# Nanobody recognition of the RyR-domain site around F6, Y48 and V52

The target is a Ryanodine receptor Ryr domain-containing protein from Alphaproteobacteria, possibly one domain of it. Its binding site sets a mixed chemical problem. Helices present greasy and aromatic residues (F6, L10, Y48, V52), while acids (D4, E41, E49, E56) and arginines (R44, R53) sit close by. A binder has to cover the first group without leaving the second unpaired.

The binder is a nanobody, and its contacts come from three loops, CDR1 to CDR3. Both chains are numbered sequentially. Everything here, structures and binding effects alike, is computed; nothing has been measured. Replacements arrive in groups, so a result belongs to the group.

Target sequence: MNSDSFQESLNSIARTVHEAVRAWSTAHGQSDIPNWDDAPEWMRASTYESVVRVIENAGMSGRELHQFWVEEKMRDGWQYGPTKSSEARAHPLMIPFDELPVTERLKDDLVVAIVRALTRQEGDILEPVFRPETIND

Starting binder sequence: QVQLQESGGGLVQPGGSLRLSCAASGSRLLGSIVGWYRQAPGKQREPVAISLLIRFIEYAEPVKGRFTISRDNAQNKVYLQMNSLKPEDTAVYYCWLKNYLTKTESWGQGTQVTVSS

Co-folded model of the target and the binder:
Amino acid sequence: MNSDSFQESLNSIARTVHEAVRAWSTAHGQSDIPNWDDAPEWMRASTYESVVRVIENAGMSGRELHQFWVEEKMRDGWQYGPTKSSEARAHPLMIPFDELPVTERLKDDLVVAIVRALTRQEGDILEPVFRPETIND
Amino acid sequence: QVQLQESGGGLVQPGGSLRLSCAASGSRLLGSIVGWYRQAPGKQREPVAISLLIRFIEYAEPVKGRFTISRDNAQNKVYLQMNSLKPEDTAVYYCWLKNYLTKTESWGQGTQVTVSS
């Protein structure tokens, strides 16, 4: 089944984004973020969803990515809290983009830049450099 | 505990149209590959249309140009618009979802589509 190669391309992009953000955060003195394989499922899913949003909206900015992420978290019952907690559904970055520290705003721009580097633009969407095979197989 | 519920099947004459719907719960479409499979009497279940993302779509050759899959990630629904139906399209149509991260597959119960004069 050839849709598996497309899935692996998206997973590889998500892993790359996660590890880049982890390195960025560490370099700026923030809390340790677990590596991709040790990250909780909600963290991996959140990164994957950000990647998909950028791919499906070629003009996506870091500001817009953050806004969609906040809206989605709110829809899922999350709220602002000073400490990340999946049990409490609380996240410290559920604030407006312009209220984010500069290092956090730049992380959103980094996500967008990485996805674009690993894709190419096809009209109003981005396409991974690896192409899925057809479902006729 | 993903649940998929199809609707929209029925009896239609050749050349007619039907629109199938699938409501998903227990999983968000945004993180999933979704699609439609069908199984005709005496045949194996086969893919009809697969949506990897909103705009990354694959169709089986017999349905290209006649069927259109779409999805609404906000409402958690996937659709199959079937036009120019032929007797050969008669089958039970199944909604299908595969979680991208866990690769877990889920199936609906199926909806019968019958194309007959």

## CDR2 and CDR3 over the helices: L53 and Y100

The first variant is L53Y/Y100L. In the starting design, L53 in CDR2 lies against target F6, V52 and E56, and Y100 in CDR3 covers Q7, L10 and Y48. In our computational screen, L53Y/Y100L is predicted to weaken binding, by a large margin, so the starting design stands. The model finds no reliable placement for either new side chain. Leucine lacks the aromatic ring that Y100 offers to Y48, which may contribute.

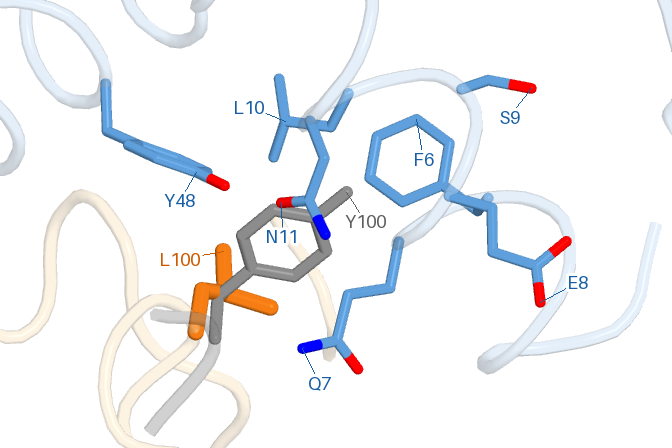
Y100L near target residues Q7, L10 and Y48, with the old side chain in gray, the new one in orange and the target's residues in blue. Here and below, any dashes link polar atoms that lie close in one sampled model; the text goes by what most predictions agree on, which may be fewer bonds.

R28Y/L53V/Y100W changes the same two positions again and adds R28, a CDR1 arginine that forms salt bridges with target E49, E72 and D76 but also sits near R53 and R75. Predicted affinity class for R28Y/L53V/Y100W: severely compromised. The starting design is kept. Again no trustworthy contacts emerge. Tyrosine cannot replace arginine's positive charge, a plausible part of the loss.

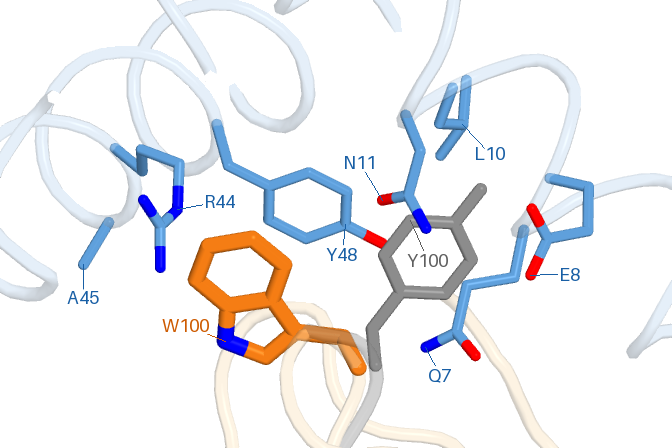
Y100W near target residues Q7, L10, A45 and Y48.

## The far side of CDR2: residues 54 to 59

F56N/E58I/Y59D moves along CDR2. F56 rests on target F6, I125 and E127; E58 only grazes I135, and Y59 has no lasting contact. Scoring of F56N/E58I/Y59D against the target places it below the best design so far, a clear predicted loss, and the start is retained. The new side chains have no dependable positions. Small, polar asparagine probably cannot cover the greasy patch that phenylalanine does.

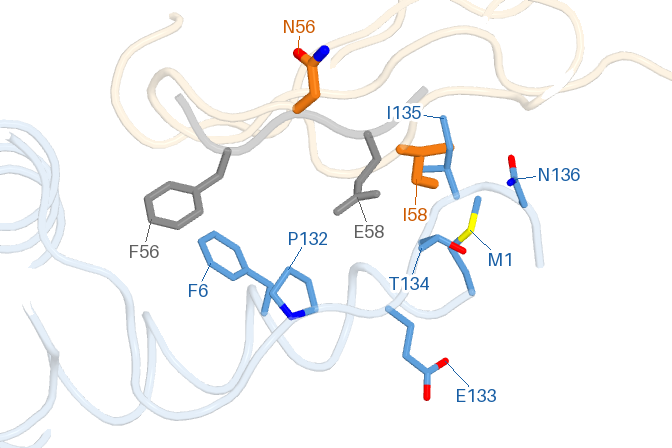
F56N and E58I near target residues F6, M1 and I135, with the variant laid onto the earlier design's pose.

E58M/Y59L/Y100K makes two CDR2 residues greasy and puts a charge at position 100, where the tyrosine touches Q7, L10 and Y48. Bottom line on E58M/Y59L/Y100K: much poorer predicted binding, and no change to the best design so far. The new contacts cannot be read with confidence. A charged lysine is likely a poor match for L10.

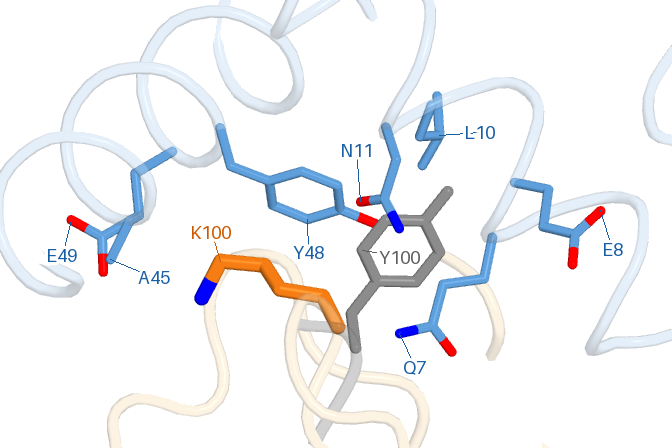
Y100K near target residues Q7, L10 and Y48.

In I54W/R55D, both residues touch the target's E56: I54 packs there and its backbone hydrogen-bonds to it, while the side chain of R55 hydrogen-bonds to the E56 backbone. R55 also pairs with D124 and lies on I125. Adding I54W/R55D to the binder should make binding much weaker, so the start still leads. The model leaves both new residues unplaced. Aspartate reverses the charge facing D124, so repulsion is a reasonable suspicion.

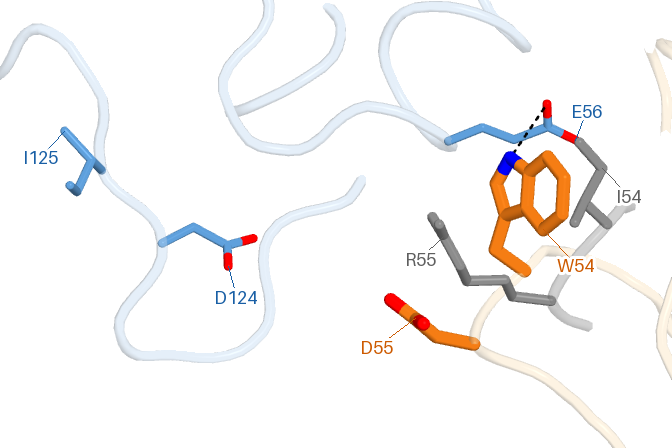
R55D and I54W near target residues E56, D124 and I125.

## CDR3 and its neighbors

F56Y/Y100F/T102S is a gentler set. F56 and Y100 have the contacts already described, and T102 lightly touches E41. Predicted binding by the F56Y/Y100F/T102S variant trails that of the best design so far, which does not change. Y56 keeps I125 and gains a hydrogen bond to the L126 backbone but loses F6 and E127; F100 keeps every Y100 contact, and S102 has no steady one. The added polarity at position 56 may cost some greasy contact.

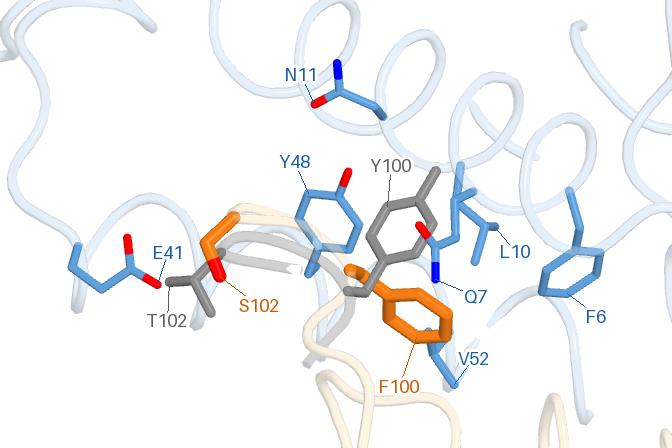
Y100F and T102S near target residues Q7, L10, E41 and Y48.

I54R/L101V/K103E alters one CDR2 residue and two in CDR3. I54 is the E56 neighbor, L101 packs against R44 and A45, and K103 forms a salt bridge with E8. In our computational screen, I54R/L101V/K103E is predicted to strengthen binding, and all three replacements are carried forward. R54 retains the backbone hydrogen bond to E56, V101 touches A45 and Y48, and E103 trades E8 for Q7 and a hydrogen bond to N11. The whole pose shifts, with contacts both won and lost, so the contacts do not show what drives the gain.

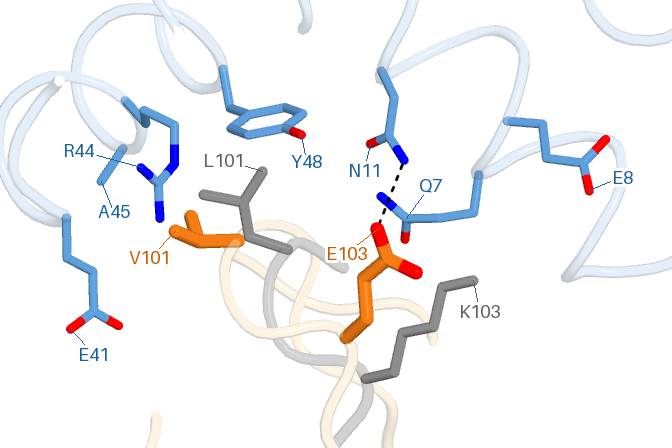
L101V and K103E near target residues Q7, N11, A45 and Y48.

E58I/K98R builds on that design, in which E58 now rests on M1. K98 in CDR3 forms a salt bridge with D4. Predicted affinity class for E58I/K98R: improved. Both replacements join the best design so far. I58 reaches M1, N2 and I135, and R98 keeps D4 while adding a hydrogen bond to the S3 backbone. A greasy side chain beside M1 and I135, and a retained positive charge beside D4, both fit the local chemistry.

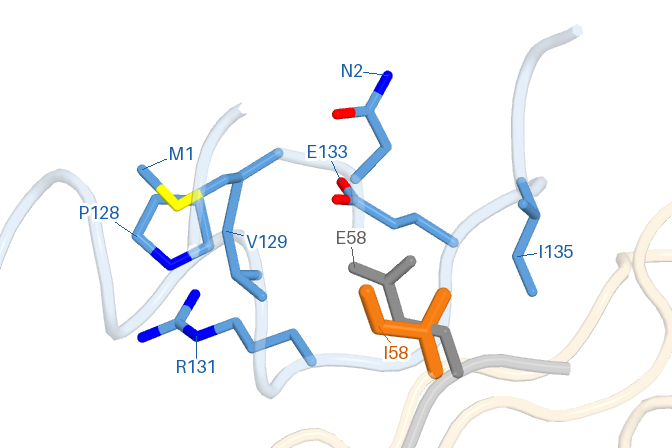
E58I near target residues M1, N2 and I135.

G31I/Y100F pairs a CDR1 glycine that has no steady contact with Y100, which now touches L10, Y48 and V52 and makes a backbone hydrogen bond to Q7. Scoring of G31I/Y100F against the target places it above the best design so far, a clear predicted gain, and it becomes the new reference. I31 packs on A45, Y48 and E49; F100 keeps its contacts and adds F6. The likely benefit is extra greasy surface, though the two shares cannot be separated.

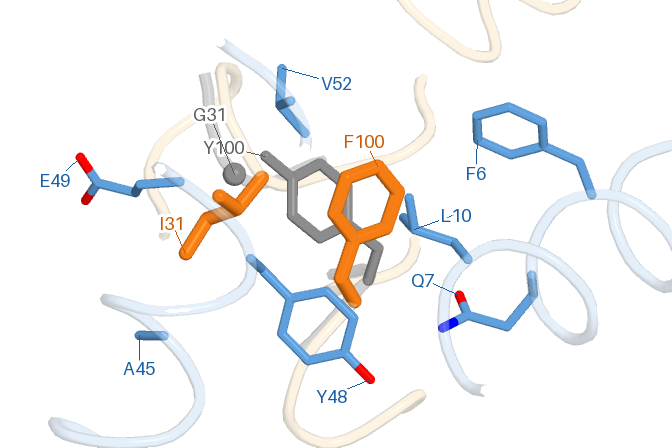
Y100F and G31I near target residues F6, L10, A45 and Y48.

V101N/E103L returns to CDR3. V101 lies against E41, R44, A45 and Y48, and E103 touches Q7 and hydrogen-bonds to N11. Bottom line on V101N/E103L: poorer predicted binding, and the best design so far holds. N101 gains hydrogen bonds to R44 and the E41 backbone but loses packing on A45; L103 keeps Q7 and loses the N11 bond. Leucine cannot hydrogen-bond to N11 through its side chain, which may outweigh what asparagine gains.

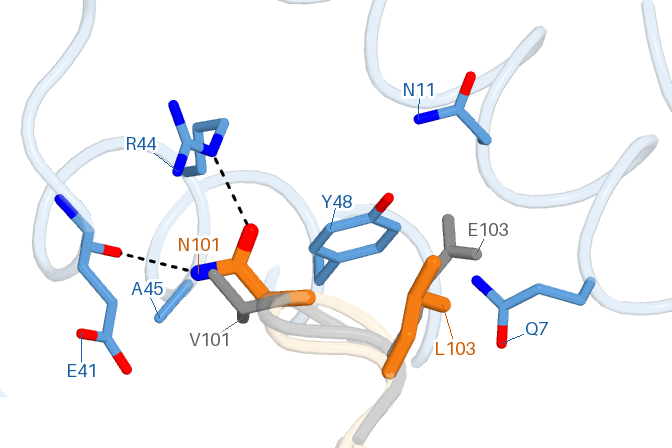
V101N and E103L near target residues Q7, N11, R44 and Y48.

## Charged contacts at the edges: R28, R98 and R54

R28Y/R98Y replaces both arginines that pair with target acids, R28 with E49 and R98 with D4. Adding R28Y/R98Y to the binder should make binding much weaker, and neither replacement is kept. Y28 packs on E49 and R75 and hydrogen-bonds to R53, while Y98 turns to Q7. Losing two positive charges that face acids is the simplest explanation.

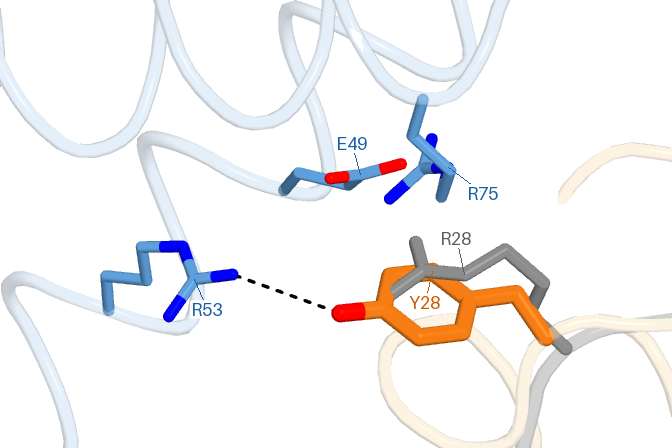
R28Y near target residues E49, R53 and R75.

L52I/R98I combines R98 with L52, a CDR2 leucine packed on M1, S3 and F6. Predicted binding by the L52I/R98I variant trails that of the best design so far by a wide margin, so that design stays. No new contacts can be assigned. Isoleucine at position 98 cannot pair with D4, a probable contributor.

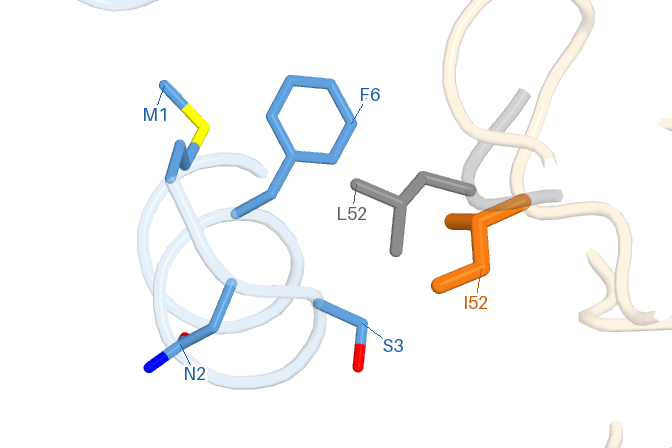
L52I near target residues M1, S3 and F6.

R28N/I33F/R54N touches CDR1 twice and CDR2 once. R28 pairs with E49, I33 packs on S3 and F6, and R54 holds E56 through its backbone. In our computational screen, R28N/I33F/R54N is predicted to weaken binding, and the previous best remains. N28 still hydrogen-bonds to E49, F33 spreads to Q7 and L10, and N54 keeps its backbone bond. However, R98 loses both D4 and S3. Less positive charge near the target's acids is a likely cost.

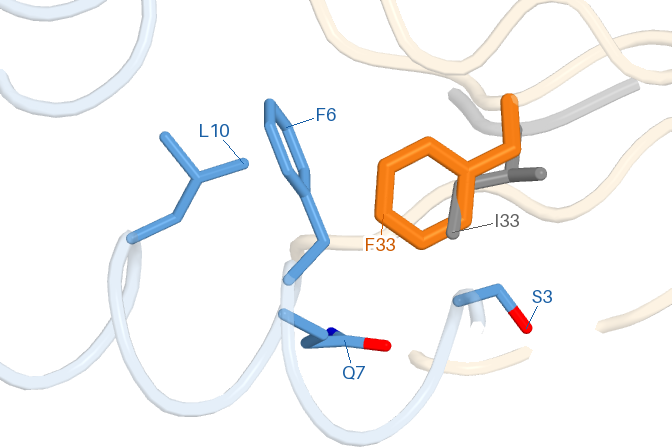
I33F near target residues S3, F6, Q7 and L10.

## The greasy center: L52 and its surroundings

L52V/E103I trims L52 and takes away the E103 side chain that reaches N11. Predicted affinity class for L52V/E103I: badly compromised. The best design so far is unchanged. V52 of the binder keeps only the target's F6, and I103 hardly meets Q7. The shorter valine probably covers less of M1 and S3.

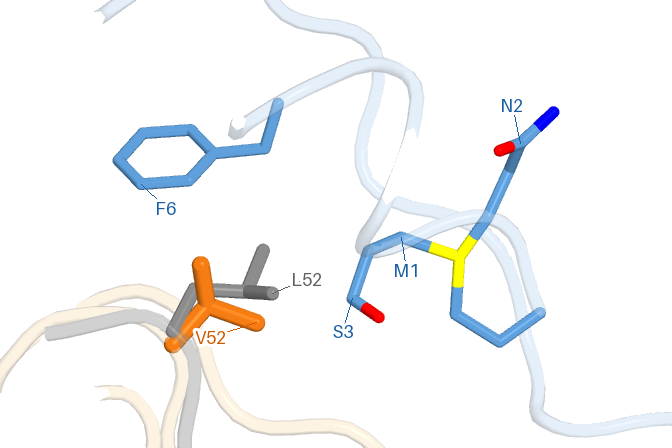
L52V near target residues M1, S3 and F6.

L52V/V101F keeps that same trim but enlarges V101, the neighbor of E41, R44, A45 and Y48. Scoring of L52V/V101F against the target places it far below the best design so far, in prediction, and it is set aside. Neither new residue has a firm position in the model. Bulky phenylalanine may not fit where valine does, but the contacts cannot confirm this.

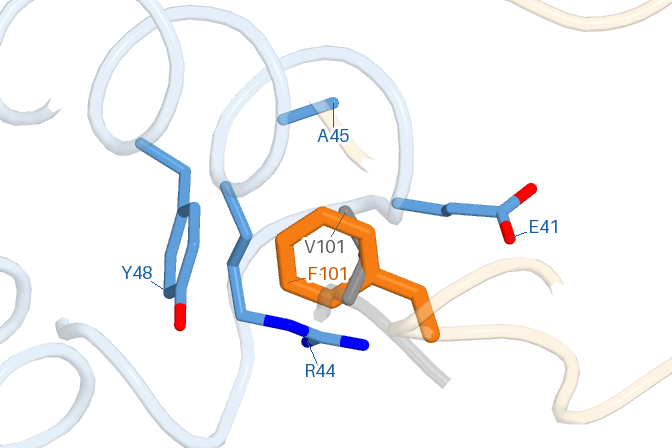
V101F near target residues E41, R44, A45 and Y48.

R55I/F56S/F100L alters R55, which now touches only I125; F56, which spans F6, I55, I125, E127 and P128; and F100, set among F6, L10, Y48 and V52. Bottom line on R55I/F56S/F100L: poorer predicted binding, with no change of leader. I55 and S56 of the binder make only faint contacts, while L100 loses F6 and V52. The loss of two aromatic side chains is the likeliest cause.

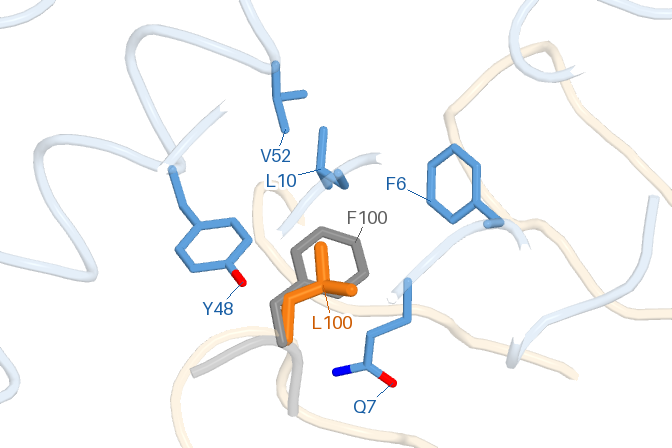
F100L near target residues F6, L10, Y48 and V52.

L30V/L52I/L53T modifies three leucines: L30 on E49 and V52, L52 on M1, S3 and F6, and L53 on F6, V52, I55 and E56. Adding L30V/L52I/L53T to the binder should make binding weaker, so the three leucines stay. V30 loses the target's V52, I52 loses M1, and T53 loses I55 despite a new hydrogen bond to E56. Reduced greasy contact fits the result.

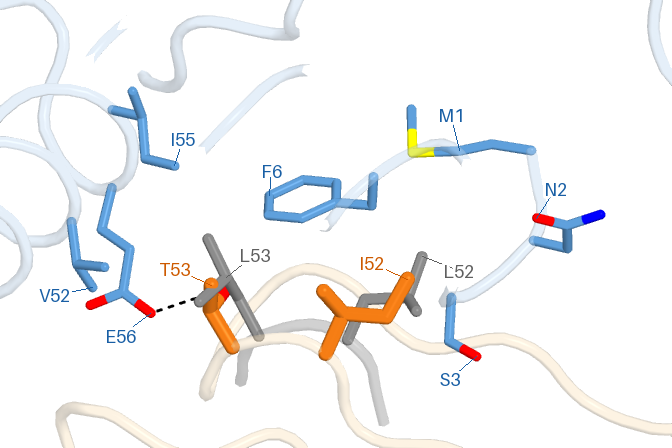
L53T and L52I near target residues M1, F6, V52 and I55.

L30I/L52D keeps position 30 greasy and places an acid at position 52. Predicted binding by the L30I/L52D variant trails that of the best design so far by a large margin, and the leader is unchanged. I30 keeps E49 and V52 and adds R53; D52 hydrogen-bonds to S3 and still touches F6 but loses M1. A negative charge among greasy neighbors is the probable problem.

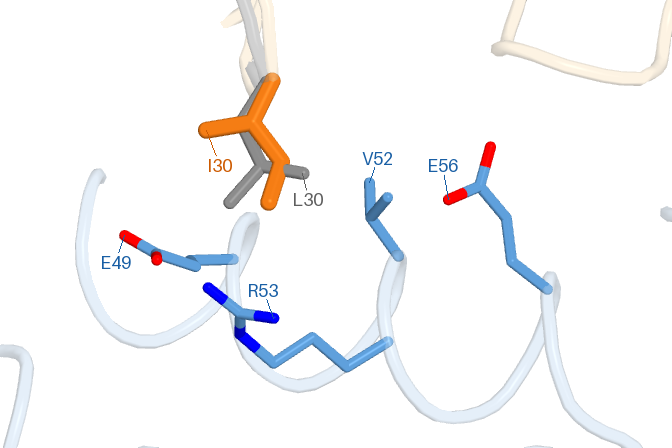
L30I near target residues E49, V52 and R53.

The overall best is therefore the G31I/Y100F variant, which also carries I54R, L101V, K103E, E58I and K98R. Its predicted advantage over the start is large; whether it really binds is unknown.

Final binder sequence: QVQLQESGGGLVQPGGSLRLSCAASGSRLLISIVGWYRQAPGKQREPVAISLLRRFIIYAEPVKGRFTISRDNAQNKVYLQMNSLKPEDTAVYYCWLRNFVTETESWGQGTQVTVSS

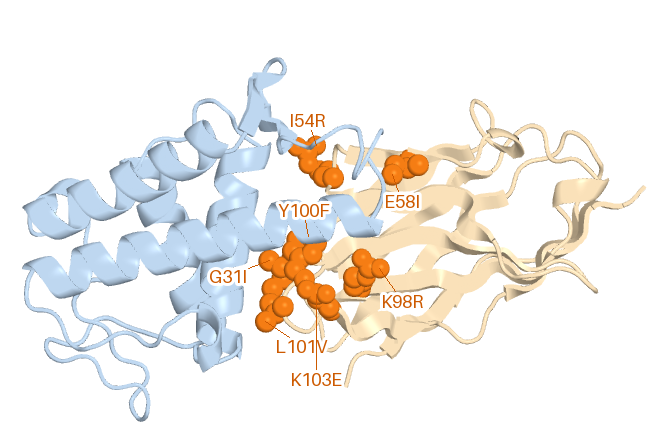
The whole final complex, with the target in pale blue, the binder in pale orange and the side chains that differ from the start as orange spheres.

## What this target wants from a binder

No replacement is tested alone, so these are leanings rather than rules. The predictions favor a greasy center. Position 52 prefers leucine: isoleucine, valine and aspartate all appear only in losing variants. Leucine also holds at 53 and 30. Position 56 favors phenylalanine over asparagine, serine or tyrosine. Position 100 favors an aromatic ring, with phenylalanine in the final design, although it also occurs in one losing group; leucine, lysine and tryptophan occur only in losing ones. Isoleucine at 31 adds useful cover.

Around that center, charge matters. The predictions favor arginine at 28, facing E49, and a positive side chain at 98, facing D4. At 103, glutamate, which can reach N11, fares better than leucine or isoleucine. Valine suits 101 better than asparagine or phenylalanine. Arginine at 54 and isoleucine at 58 belong to the final design, but their own shares are unresolved, and isoleucine at 58 also appears in a losing group.

What to avoid, on these predictions, is putting polar or charged groups into the greasy center, shortening the side chains that fill it, or removing the positive charges that face the target's acids.